A tryptophan in a loop is the most distinctive residue of this site on the ATP synthase F1 complex delta/epsilon subunit N-terminal domain-containing protein from the PVC group. The binder was a 123-residue nanobody, numbered sequentially here and not by an antibody scheme. All structures and binding outcomes below were computed, and none was measured.

Target sequence: MRRCTRSWRKARDPAANKERGRRSRLKVTILNPKHVLYEGEARSVFLPGDLAEFELMDHHTPIVSLLRPGNVVVDWKTSIKIKRGMVKFSNNECMVLVEE

Starting nanobody: QVQLVETGGGLVQAGGSLRLSCVASGGPISRFLVGWFRQAPGKERDFVAGITASLGRTYYQDSVKGRFTISRDNAKNTVYLQMNSLKPEDTAVYYCKAYLSYYEEDDDYSVVWGRGTLVTVSS

Here is the predicted structure of the unmutated complex.
Amino acid sequence: MRRCTRSWRKARDPAANKERGRRSRLKVTILNPKHVLYEGEARSVFLPGDLAEFELMDHHTPIVSLLRPGNVVVDWKTSIKIKRGMVKFSNNECMVLVEE
Amino acid sequence: QVQLVETGGGLVQAGGSLRLSCVASGGPISRFLVGWFRQAPGKERDFVAGITASLGRTYYQDSVKGRFTISRDNAKNTVYLQMNSLKPEDTAVYYCKAYLSYYEEDDDYSVVWGRGTLVTVSS
């Protein structure tokens, strides 16, 4: 539990207002043909893009990309080793289709 | 197979500094995303800081941003965590973890943990 909206800060704390009124996370769904491998929110997702490793975070521009063999890493904690896949990101939603 | 060994932990007074080292062997550290994690007693391992493979971009948990600096020395095959302005809340076992960024010829060791180094910050 966080008391980020303490009464004294309610009036004019721009940082507190920004944090209270905004989520800095994106929705992440990672699927293979049979199963949901990950579903949840994350602050970052690292992906093995066909040209280079790249990161998706809050406010990233829309993108569709193929993925080469590597690791999809969610919030630096969860990793999924993949042979190939694709990612679509738009509206702070990240969908990753993979073959393991 | 890549192996990781952490060093540099110890006892330090609040406000002090420590530098942790994560030394890799068996492969070039520059091919990995490398993260520092910590685990306080009774808690789960939490992310602290990370550095990306080739480009070396750095990432920090909010509670350590501005106080901790992650860096990499490819010639020494080592990732460092410089910890400044230490607080009792930073007391934990610190682990480094490596993820192979792109898979090529290697399989079965896409994720590697070190054994950890204890950091105790006294008030």
């Amino acid at each position: 539990m966080r008391r980020c909206t303490r009464s004294w800060r309610k009036a004019r704390d721009p940082a507190a207002n920004k944090e209270r009124g905004r989520r800095s996370r994106l929705k992440v769904t990672i699927l293979n043909p049979k199963h949901v491998l990950y579903e949840g929110e994350a602050r970052s997702v690292f992906l093995p893009g066909d040209l280079a490793e790249f990161e998706l975070m809050d406010h990233h521009t829309p993108i569709v990309s193929l993925l080469r063999p590597g690791n999809v890493v969610v919030d630096w904690k969860t990793s999924i080793k993949i042979k190939r896949g694709m990612v679509k990101f738009s509206n702070n939603e990240c969908m990753v289709l993979v073959e393991e | 197979q890549v192996q990781l060994v952490e060093t540099g932990g110890g006892l330090v007074q609040a406000g002090g500094s420590l530098r942790l080292s994560c030394v890799a062997s068996g492969g070039p550290i520059s091919r990995f995303l490398v993260g520092w994690f910590r685990q306080a007693p009774g808690k789960e391992r939490d992310f602290v800081a990370g550095i990306t493979a080739s480009l070396g971009r750095t990432y920090y948990q909010d509670s350590v941003k501005g106080r901790f600096t992650i860096s990499r020395d490819n010639a020494k095959n080592t990732v460092y965590l410089q910890m400044n302005s230490l607080k009792p809340e930073d007391t934990a076992v610190y682990y480094c973890k490596a993820y192979l960024s792109y898979y090529e010829e290697d399989d079965d060791y896409s994720v590697v943990w070190g054994r950890g180094t204890l950091v105790t910050v006294s008030s």

In the starting model, binder Leu33, Phe37, Phe47, Tyr59 and Tyr99 surrounded that tryptophan, Trp76. Binder Leu33, Thr52 and Tyr59 covered target Phe46, while CDR3 ran along target Pro69 to Asn71. Each trial altered the template, meaning the best design so far.

## Trial 1: positions 50 and 102

Carrying Gly50→Arg and Tyr102→Asn, the nanobody was predicted to bind far more weakly than the template. Tyr102 had rested against target Pro48, Ala52 and Arg68 and hydrogen-bonded to the backbone of Gly49, Ala52 and Glu53. Asparagine probably lacked that reach, but the variant could not be placed reliably, and neither replacement was isolated.

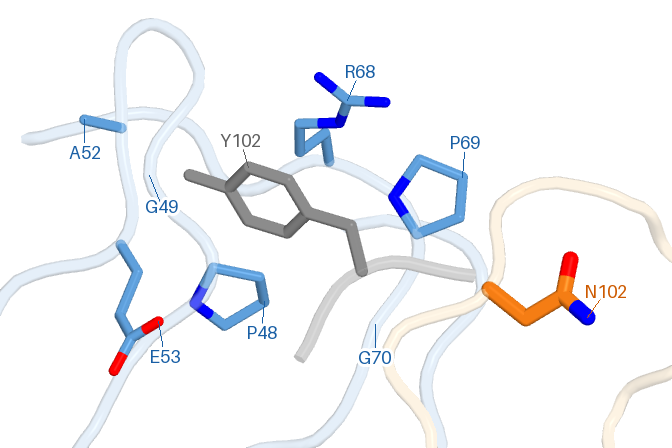
Tyr102→Asn overlaid on the earlier pose near target Pro48, Ala52 and Arg68, with the old side chain gray, the new one orange and target residues blue. Here and below, any dashes link polar atoms that lie close in one sampled model; only those that persist from model to model count as bonds in the text.

## Trial 2: positions 50 and 110

Following Gly50→Ala and Ser110→Lys, the complex showed greatly impaired predicted binding. Gly50 had grazed target Trp76, and Ser110 had lain against target Lys81. Two neighboring lysines may have repelled each other, though no dependable structure emerged to confirm it.

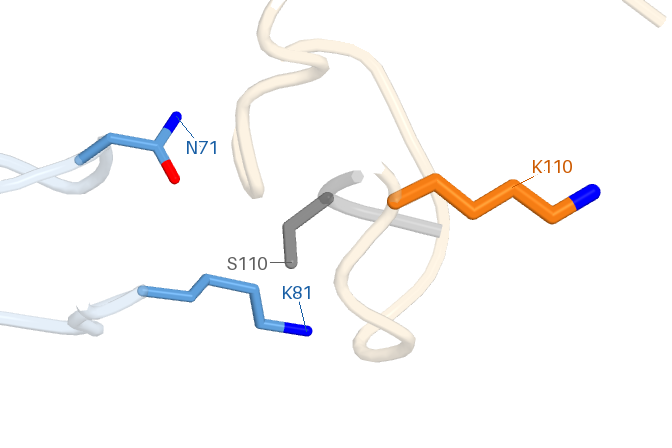
Ser110→Lys with target Asn71 and Lys81.

## Trial 3: positions 59 and 102

Against the target, Tyr59→Trp with Tyr102→Leu made for a far worse predicted binder. Tyr59 in CDR2 had touched target Phe46, Glu55 and Trp76, hydrogen-bonding to Glu55. Both replacements removed a hydroxyl, a plausible cost, but the new arrangement was uncertain.

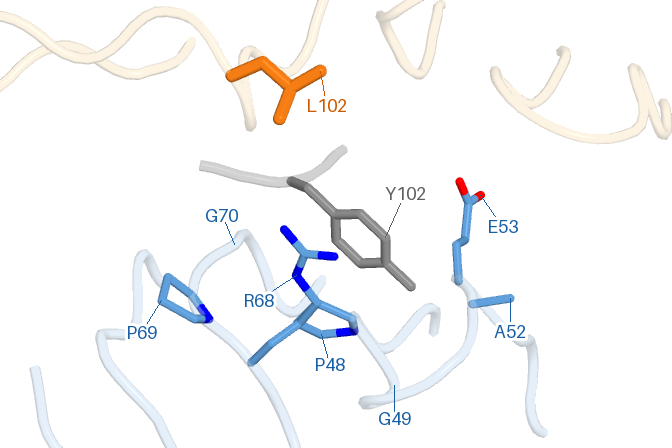
Tyr102→Leu overlaid on the earlier pose near target Pro48, Gly49 and Ala52.

## Trial 4: position 99

Carrying Tyr99→Phe, the nanobody was expected to bind far more strongly, and it became the template. This CDR3 ring stayed against target Val73, Trp76 and Ser79 but gave up hydrogen bonds to the backbone of Trp76 and Lys77. Binder Ser101 gained a backbone-to-backbone bond with target Asn71. In this setting, losing the hydroxyl may have let CDR3 settle better along the target strand.

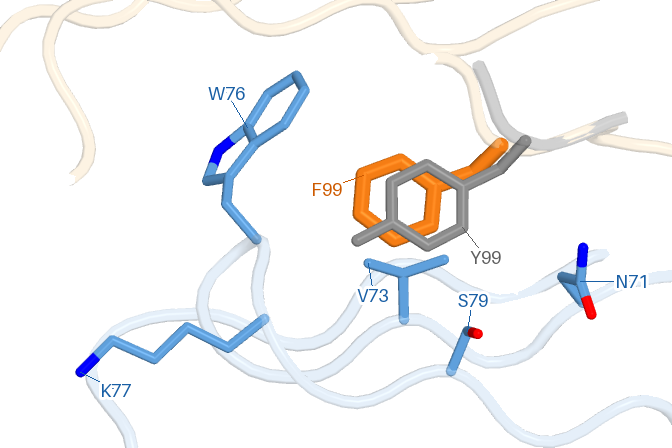
Tyr99→Phe with target Val73, Trp76, Lys77 and Ser79.

## Trial 5: positions 50, 59 and 104

Following Gly50→Tyr, Tyr59→Trp and Glu104→Met, computed binding fell sharply. Glu104 had only brushed target Arg68, whereas the other two positions adjoined target Trp76. Two larger side chains may have crowded that tryptophan, although the variant's contacts could not be established.

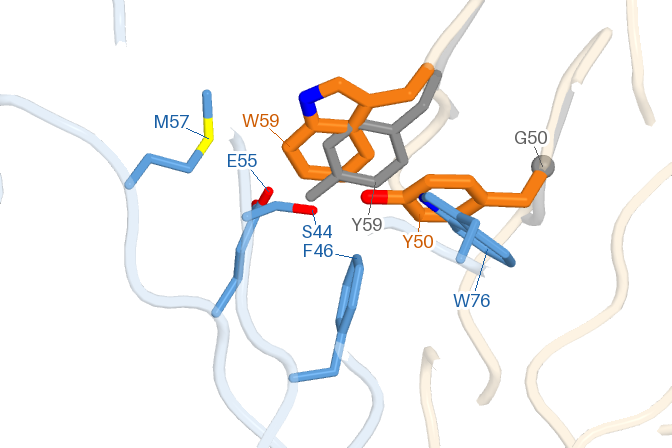
Tyr59→Trp and Gly50→Tyr overlaid on the earlier pose near target Phe46, Glu55 and Trp76.

## Trial 6: positions 50, 99 and 102

Against the target, Gly50→Val, Phe99→Tyr and Tyr102→Val made for a much poorer binder in the model. No trustworthy placement was found. The set undid the replacement from trial 4, added bulk near target Trp76 and removed Tyr102's ring and hydroxyl, any of which could have contributed.

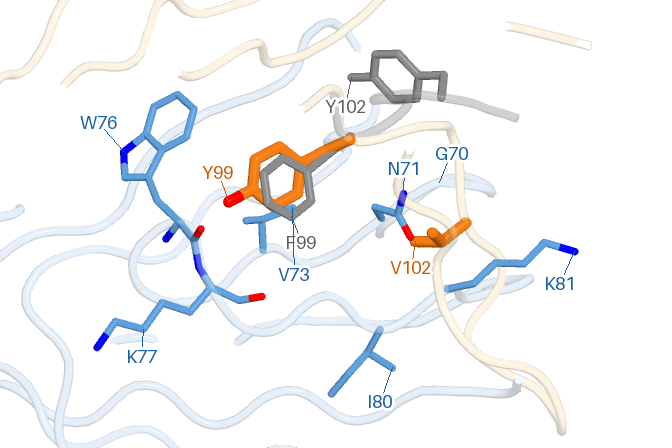
Tyr102→Val and Phe99→Tyr overlaid on the earlier pose near target Asn71, Val73 and Trp76.

## Trial 7: positions 34, 100 and 102

Carrying Val34→Thr, Leu100→Phe and Tyr102→Asp, the nanobody was modelled as a far weaker binder. Position 34 still skimmed target Trp76, and position 100 kept its backbone bond to target Asn71. Asp102, however, lost the tyrosine's contacts and merely grazed target Pro69 and Gly70, making it the likeliest cause. Binder Ser101 also lost its bonds to target Glu53 and Asn71, and a new salt bridge from binder Asp107 to target Lys81 did not compensate.

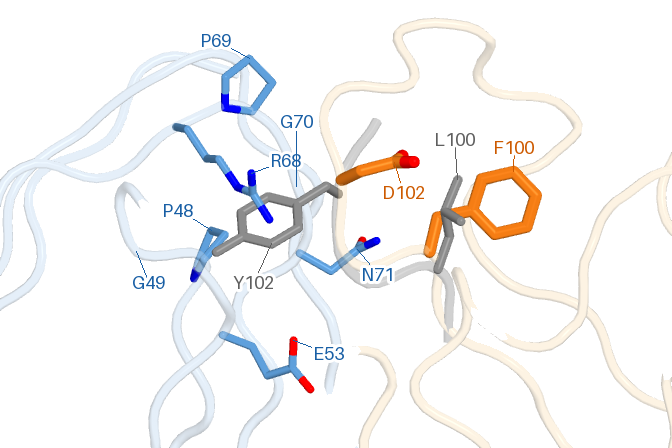
Tyr102→Asp and Leu100→Phe with target Pro48, Pro69, Gly70 and Asn71.

## Trial 8: position 33

Following Leu33→Phe, the complex showed severely impaired predicted binding. The CDR1 residue still met target Phe46 and Trp76 and now reached Glu53, which traded a hydrogen bond from binder Ala53 for one from Ser54. Binder Phe99 lost contact with target Ser79, and binder Ser101 lost its backbone bond to target Asn71. The larger ring probably displaced CDR3.

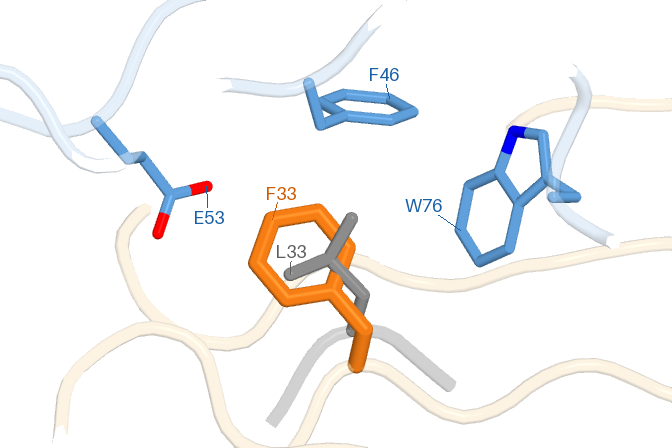
Leu33→Phe with target Phe46, Glu53 and Trp76.

## Trial 9: positions 50, 54 and 101

Against the target, Gly50→Arg, Ser54→His and Ser101→Leu made for a far worse computed binder. Each gained target contacts: Arg50 met Phe46 and formed a salt bridge with Glu55, the His54 backbone bonded to Glu53, and Leu101 lay against Phe46 and Glu53. Yet Ser101's bond to Glu53 was gone, binder Tyr59 lost Phe46 and its bond to Glu55, and binder Leu33 lost Trp76. Arginine may have intruded on partners better served by Tyr59.

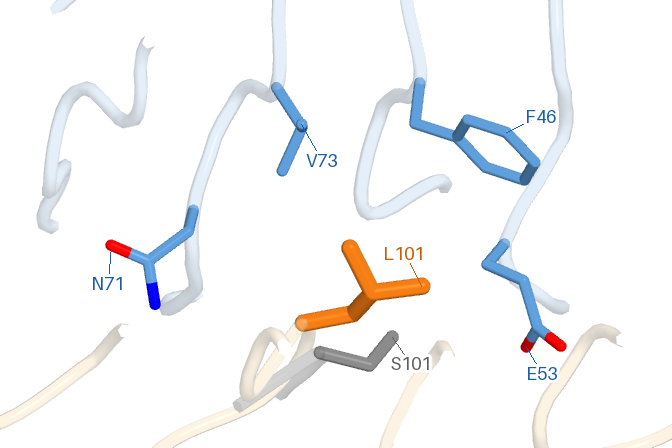
Ser101→Leu with target Phe46, Glu53 and Asn71.

## Trial 10: positions 57, 100 and 102

Carrying Arg57→Leu, Leu100→Ile and Tyr102→Ile, the nanobody had much weaker predicted binding. Arg57 had lacked a stable partner, and Leu100 had held target Asn71 through its backbone. That pointed toward the lost tyrosine, but the complex was too uncertain to inspect.

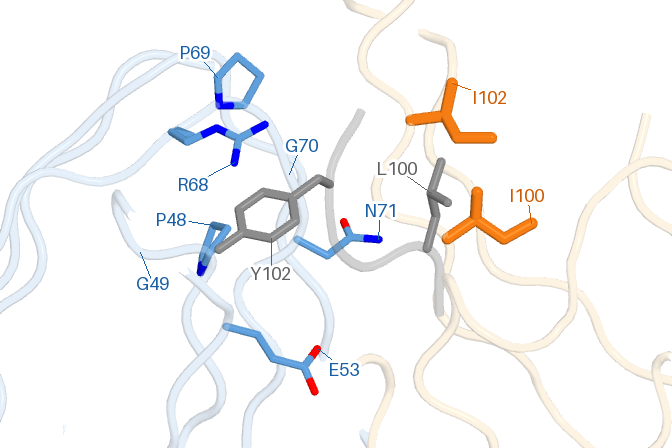
Tyr102→Ile and Leu100→Ile overlaid on the earlier pose near target Pro48, Arg68 and Asn71.

## Trial 11: positions 102 and 103

Following Tyr102→Leu and Tyr103→Trp, modelled binding was greatly impaired. Leu102 retained target Pro48 and Ala52 but none of the tyrosine's hydrogen bonds, suggesting that nonpolar contact alone was insufficient. Trp103 kept its backbone bond to target Pro69 while exchanging Asn71 and Lys81 for Ile82. Binder Ser54 gained bonds to target Glu53, but Ser101 lost its bond to Asn71.

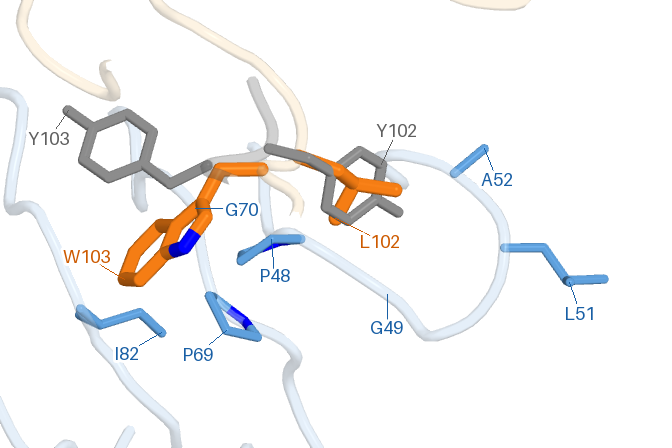
Tyr102→Leu and Tyr103→Trp with target Pro48, Ala52, Pro69 and Ile82.

## Trial 12: positions 57, 59 and 109

Against the target, Arg57→Asn, Tyr59→Gln and Tyr109→Asp made for a far poorer predicted binder. Positions 57 and 109 had no lasting contacts before or after. Gln59 touched and hydrogen-bonded to target Trp76 but left Phe46 and Glu55, while binder Ser101 lost its bonds to target Glu53 and Asn71. Glutamine apparently could not span the surface that tyrosine had covered.

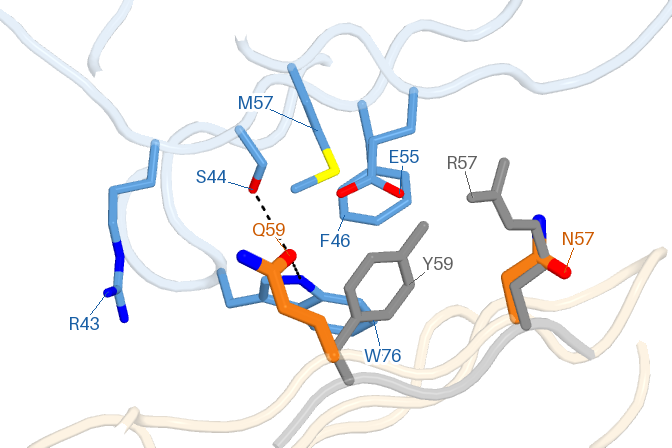
Tyr59→Gln and Arg57→Asn with target Phe46, Glu55 and Trp76.

## Trial 13: positions 52, 55 and 103

Carrying Thr52→Val, Leu55→Arg and Tyr103→Val, the nanobody was predicted to bind more strongly, and all three entered the template. Val52 offered target Phe46 a wholly nonpolar neighbor. Arg55 in CDR2 formed a salt bridge with target Glu53, where leucine had had no regular partner. Val103 kept the backbone bond to target Pro69 and contact with Gly70 and Lys81, so a ring seemed dispensable there. Binder Asp62 also paired with target Arg43. The gain could not be assigned to one replacement.

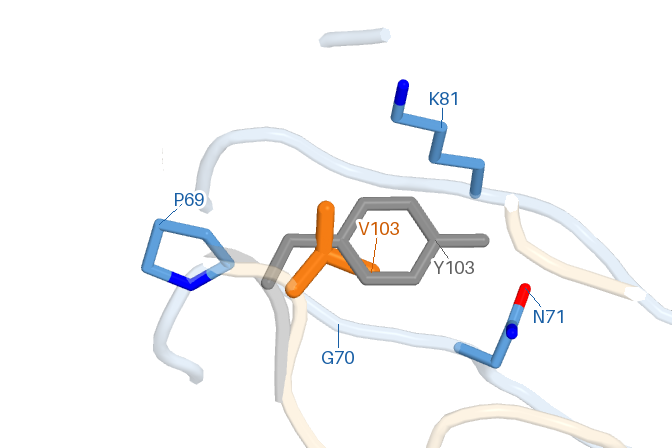
Tyr103→Val with target Pro69, Gly70, Asn71 and Lys81.

## Trial 14: positions 55 and 111

Following Arg55→Asn and Val111→His, the complex showed impaired computed binding. Neutral Asn55 lost the salt bridge to target Glu53, the more probable cause. Val111 had only brushed target Asn71 and Ser79, and histidine still brushed the latter.

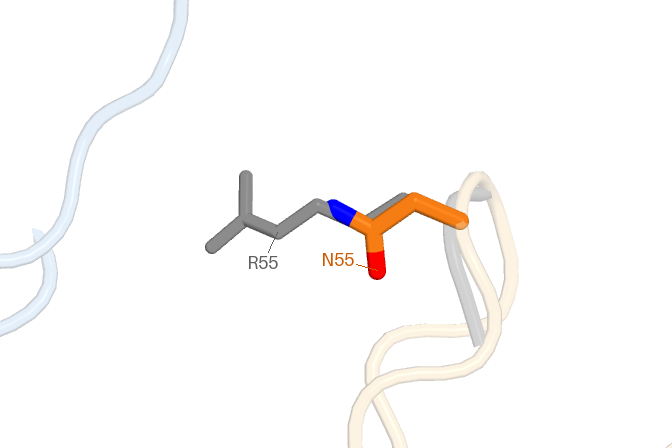
Arg55→Asn, with the old binder overlaid on the new pose and no target residue near enough to draw.

## Trial 15: position 55

Against the target, Arg55→Gly made for a far worse predicted binder. The bridge to target Glu53 vanished, as did binder Asp62's pairing with target Arg43 and binder Ser110's contacts with target Asn71 and Lys81. This lone replacement supported arginine's value, though glycine's flexibility may have added to the loss of charge.

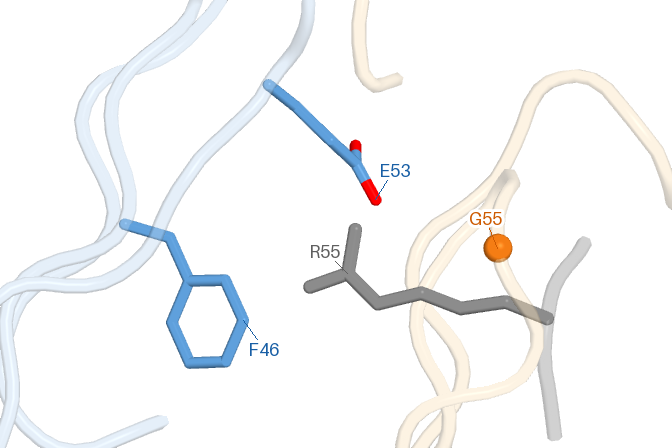
Arg55→Gly with target Phe46 and Glu53.

## Trial 16: positions 99 and 101

Carrying Phe99→Tyr and Ser101→Gln, the nanobody was expected to be a stronger binder, and it became the template. Tyr99 kept the ring contacts and regained a bond to the backbone of target Trp76. Gln101 lay against target Glu53 while preserving the backbone bond to Asn71, and binder Phe47 reached target Lys77. Unlike at the start, the hydroxyl and that Asn71 bond coexisted, so the preferred ring at 99 may have depended on its surroundings. Alternatively, glutamine may have outweighed a cost of tyrosine.

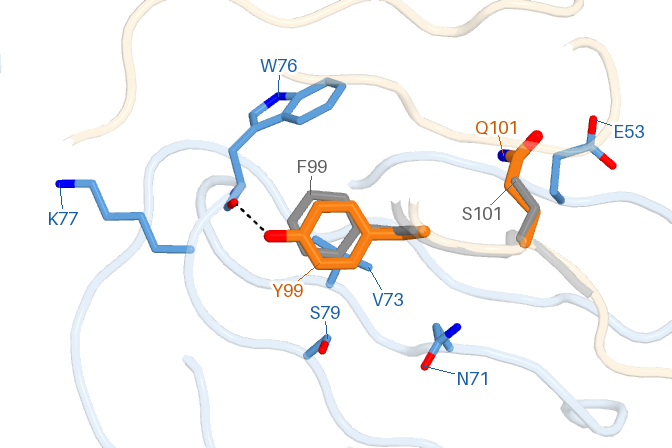
Phe99→Tyr and Ser101→Gln with target Glu53, Asn71, Val73 and Trp76.

## Trial 17: positions 101, 102 and 110

Following Gln101→Asp, Tyr102→Glu and Ser110→Asn, predicted binding dropped steeply. Gln101 and Tyr102 had both adjoined target Glu53, so two new carboxylates were plausibly repelled. Without a credible model of the complex, the fate of position 110's contacts with target Asn71 and Lys81 was unknown.

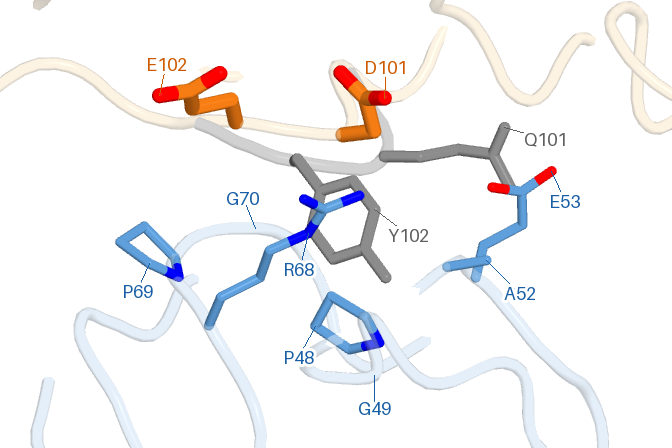
Tyr102→Glu and Gln101→Asp with target Pro48, Glu53 and Arg68.

## What the predictions favored

The best design came from trial 16 and was predicted to bind far better than the start, with a confidently modelled interface. It carried Thr52→Val, Leu55→Arg, Ser101→Gln and Tyr103→Val, with position 99 back at tyrosine.

Final nanobody: QVQLVETGGGLVQAGGSLRLSCVASGGPISRFLVGWFRQAPGKERDFVAGIVASRGRTYYQDSVKGRFTISRDNAKNTVYLQMNSLKPEDTAVYYCKAYLQYVEEDDDYSVVWGRGTLVTVSS

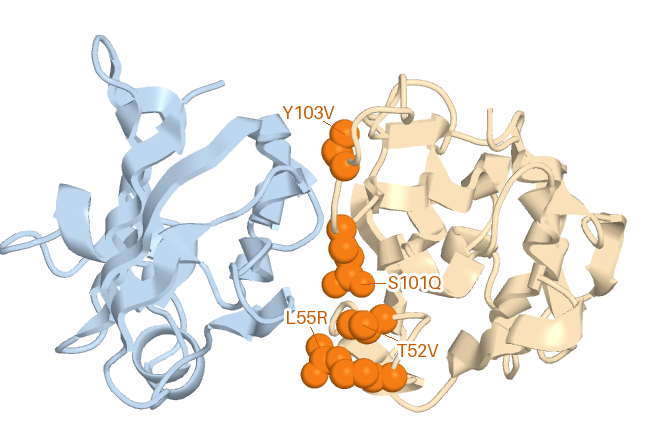
The whole final complex, with the target pale blue, the binder pale orange and side chains that differ from the start as orange spheres.

Around target Phe46 and Trp76, the predictions favored a close nonpolar and aromatic fit from binder Leu33, Phe47, Val52, Tyr59 and a ring at 99. They also favored complementary charges. Arg55 beat asparagine and glycine, although its bridge to target Glu53 was not among the final contacts, where binder Arg57 paired with target Glu55 and binder Asp62 with target Arg43. In CDR3, they favored backbone bonds to target Pro69 and Asn71, glutamine at 101 alongside Tyr99, and the ring and hydroxyl of Tyr102, while valine sufficed at 103.

The clearest things to avoid were phenylalanine at 33 and glycine at 55, each tested alone. Every variant replacing Gly50, Tyr59, Tyr102 or Ser110 also fared far worse, though always with other replacements present. On that less direct evidence, the predictions favored keeping 50 and 110 small and leaving both tyrosines in place.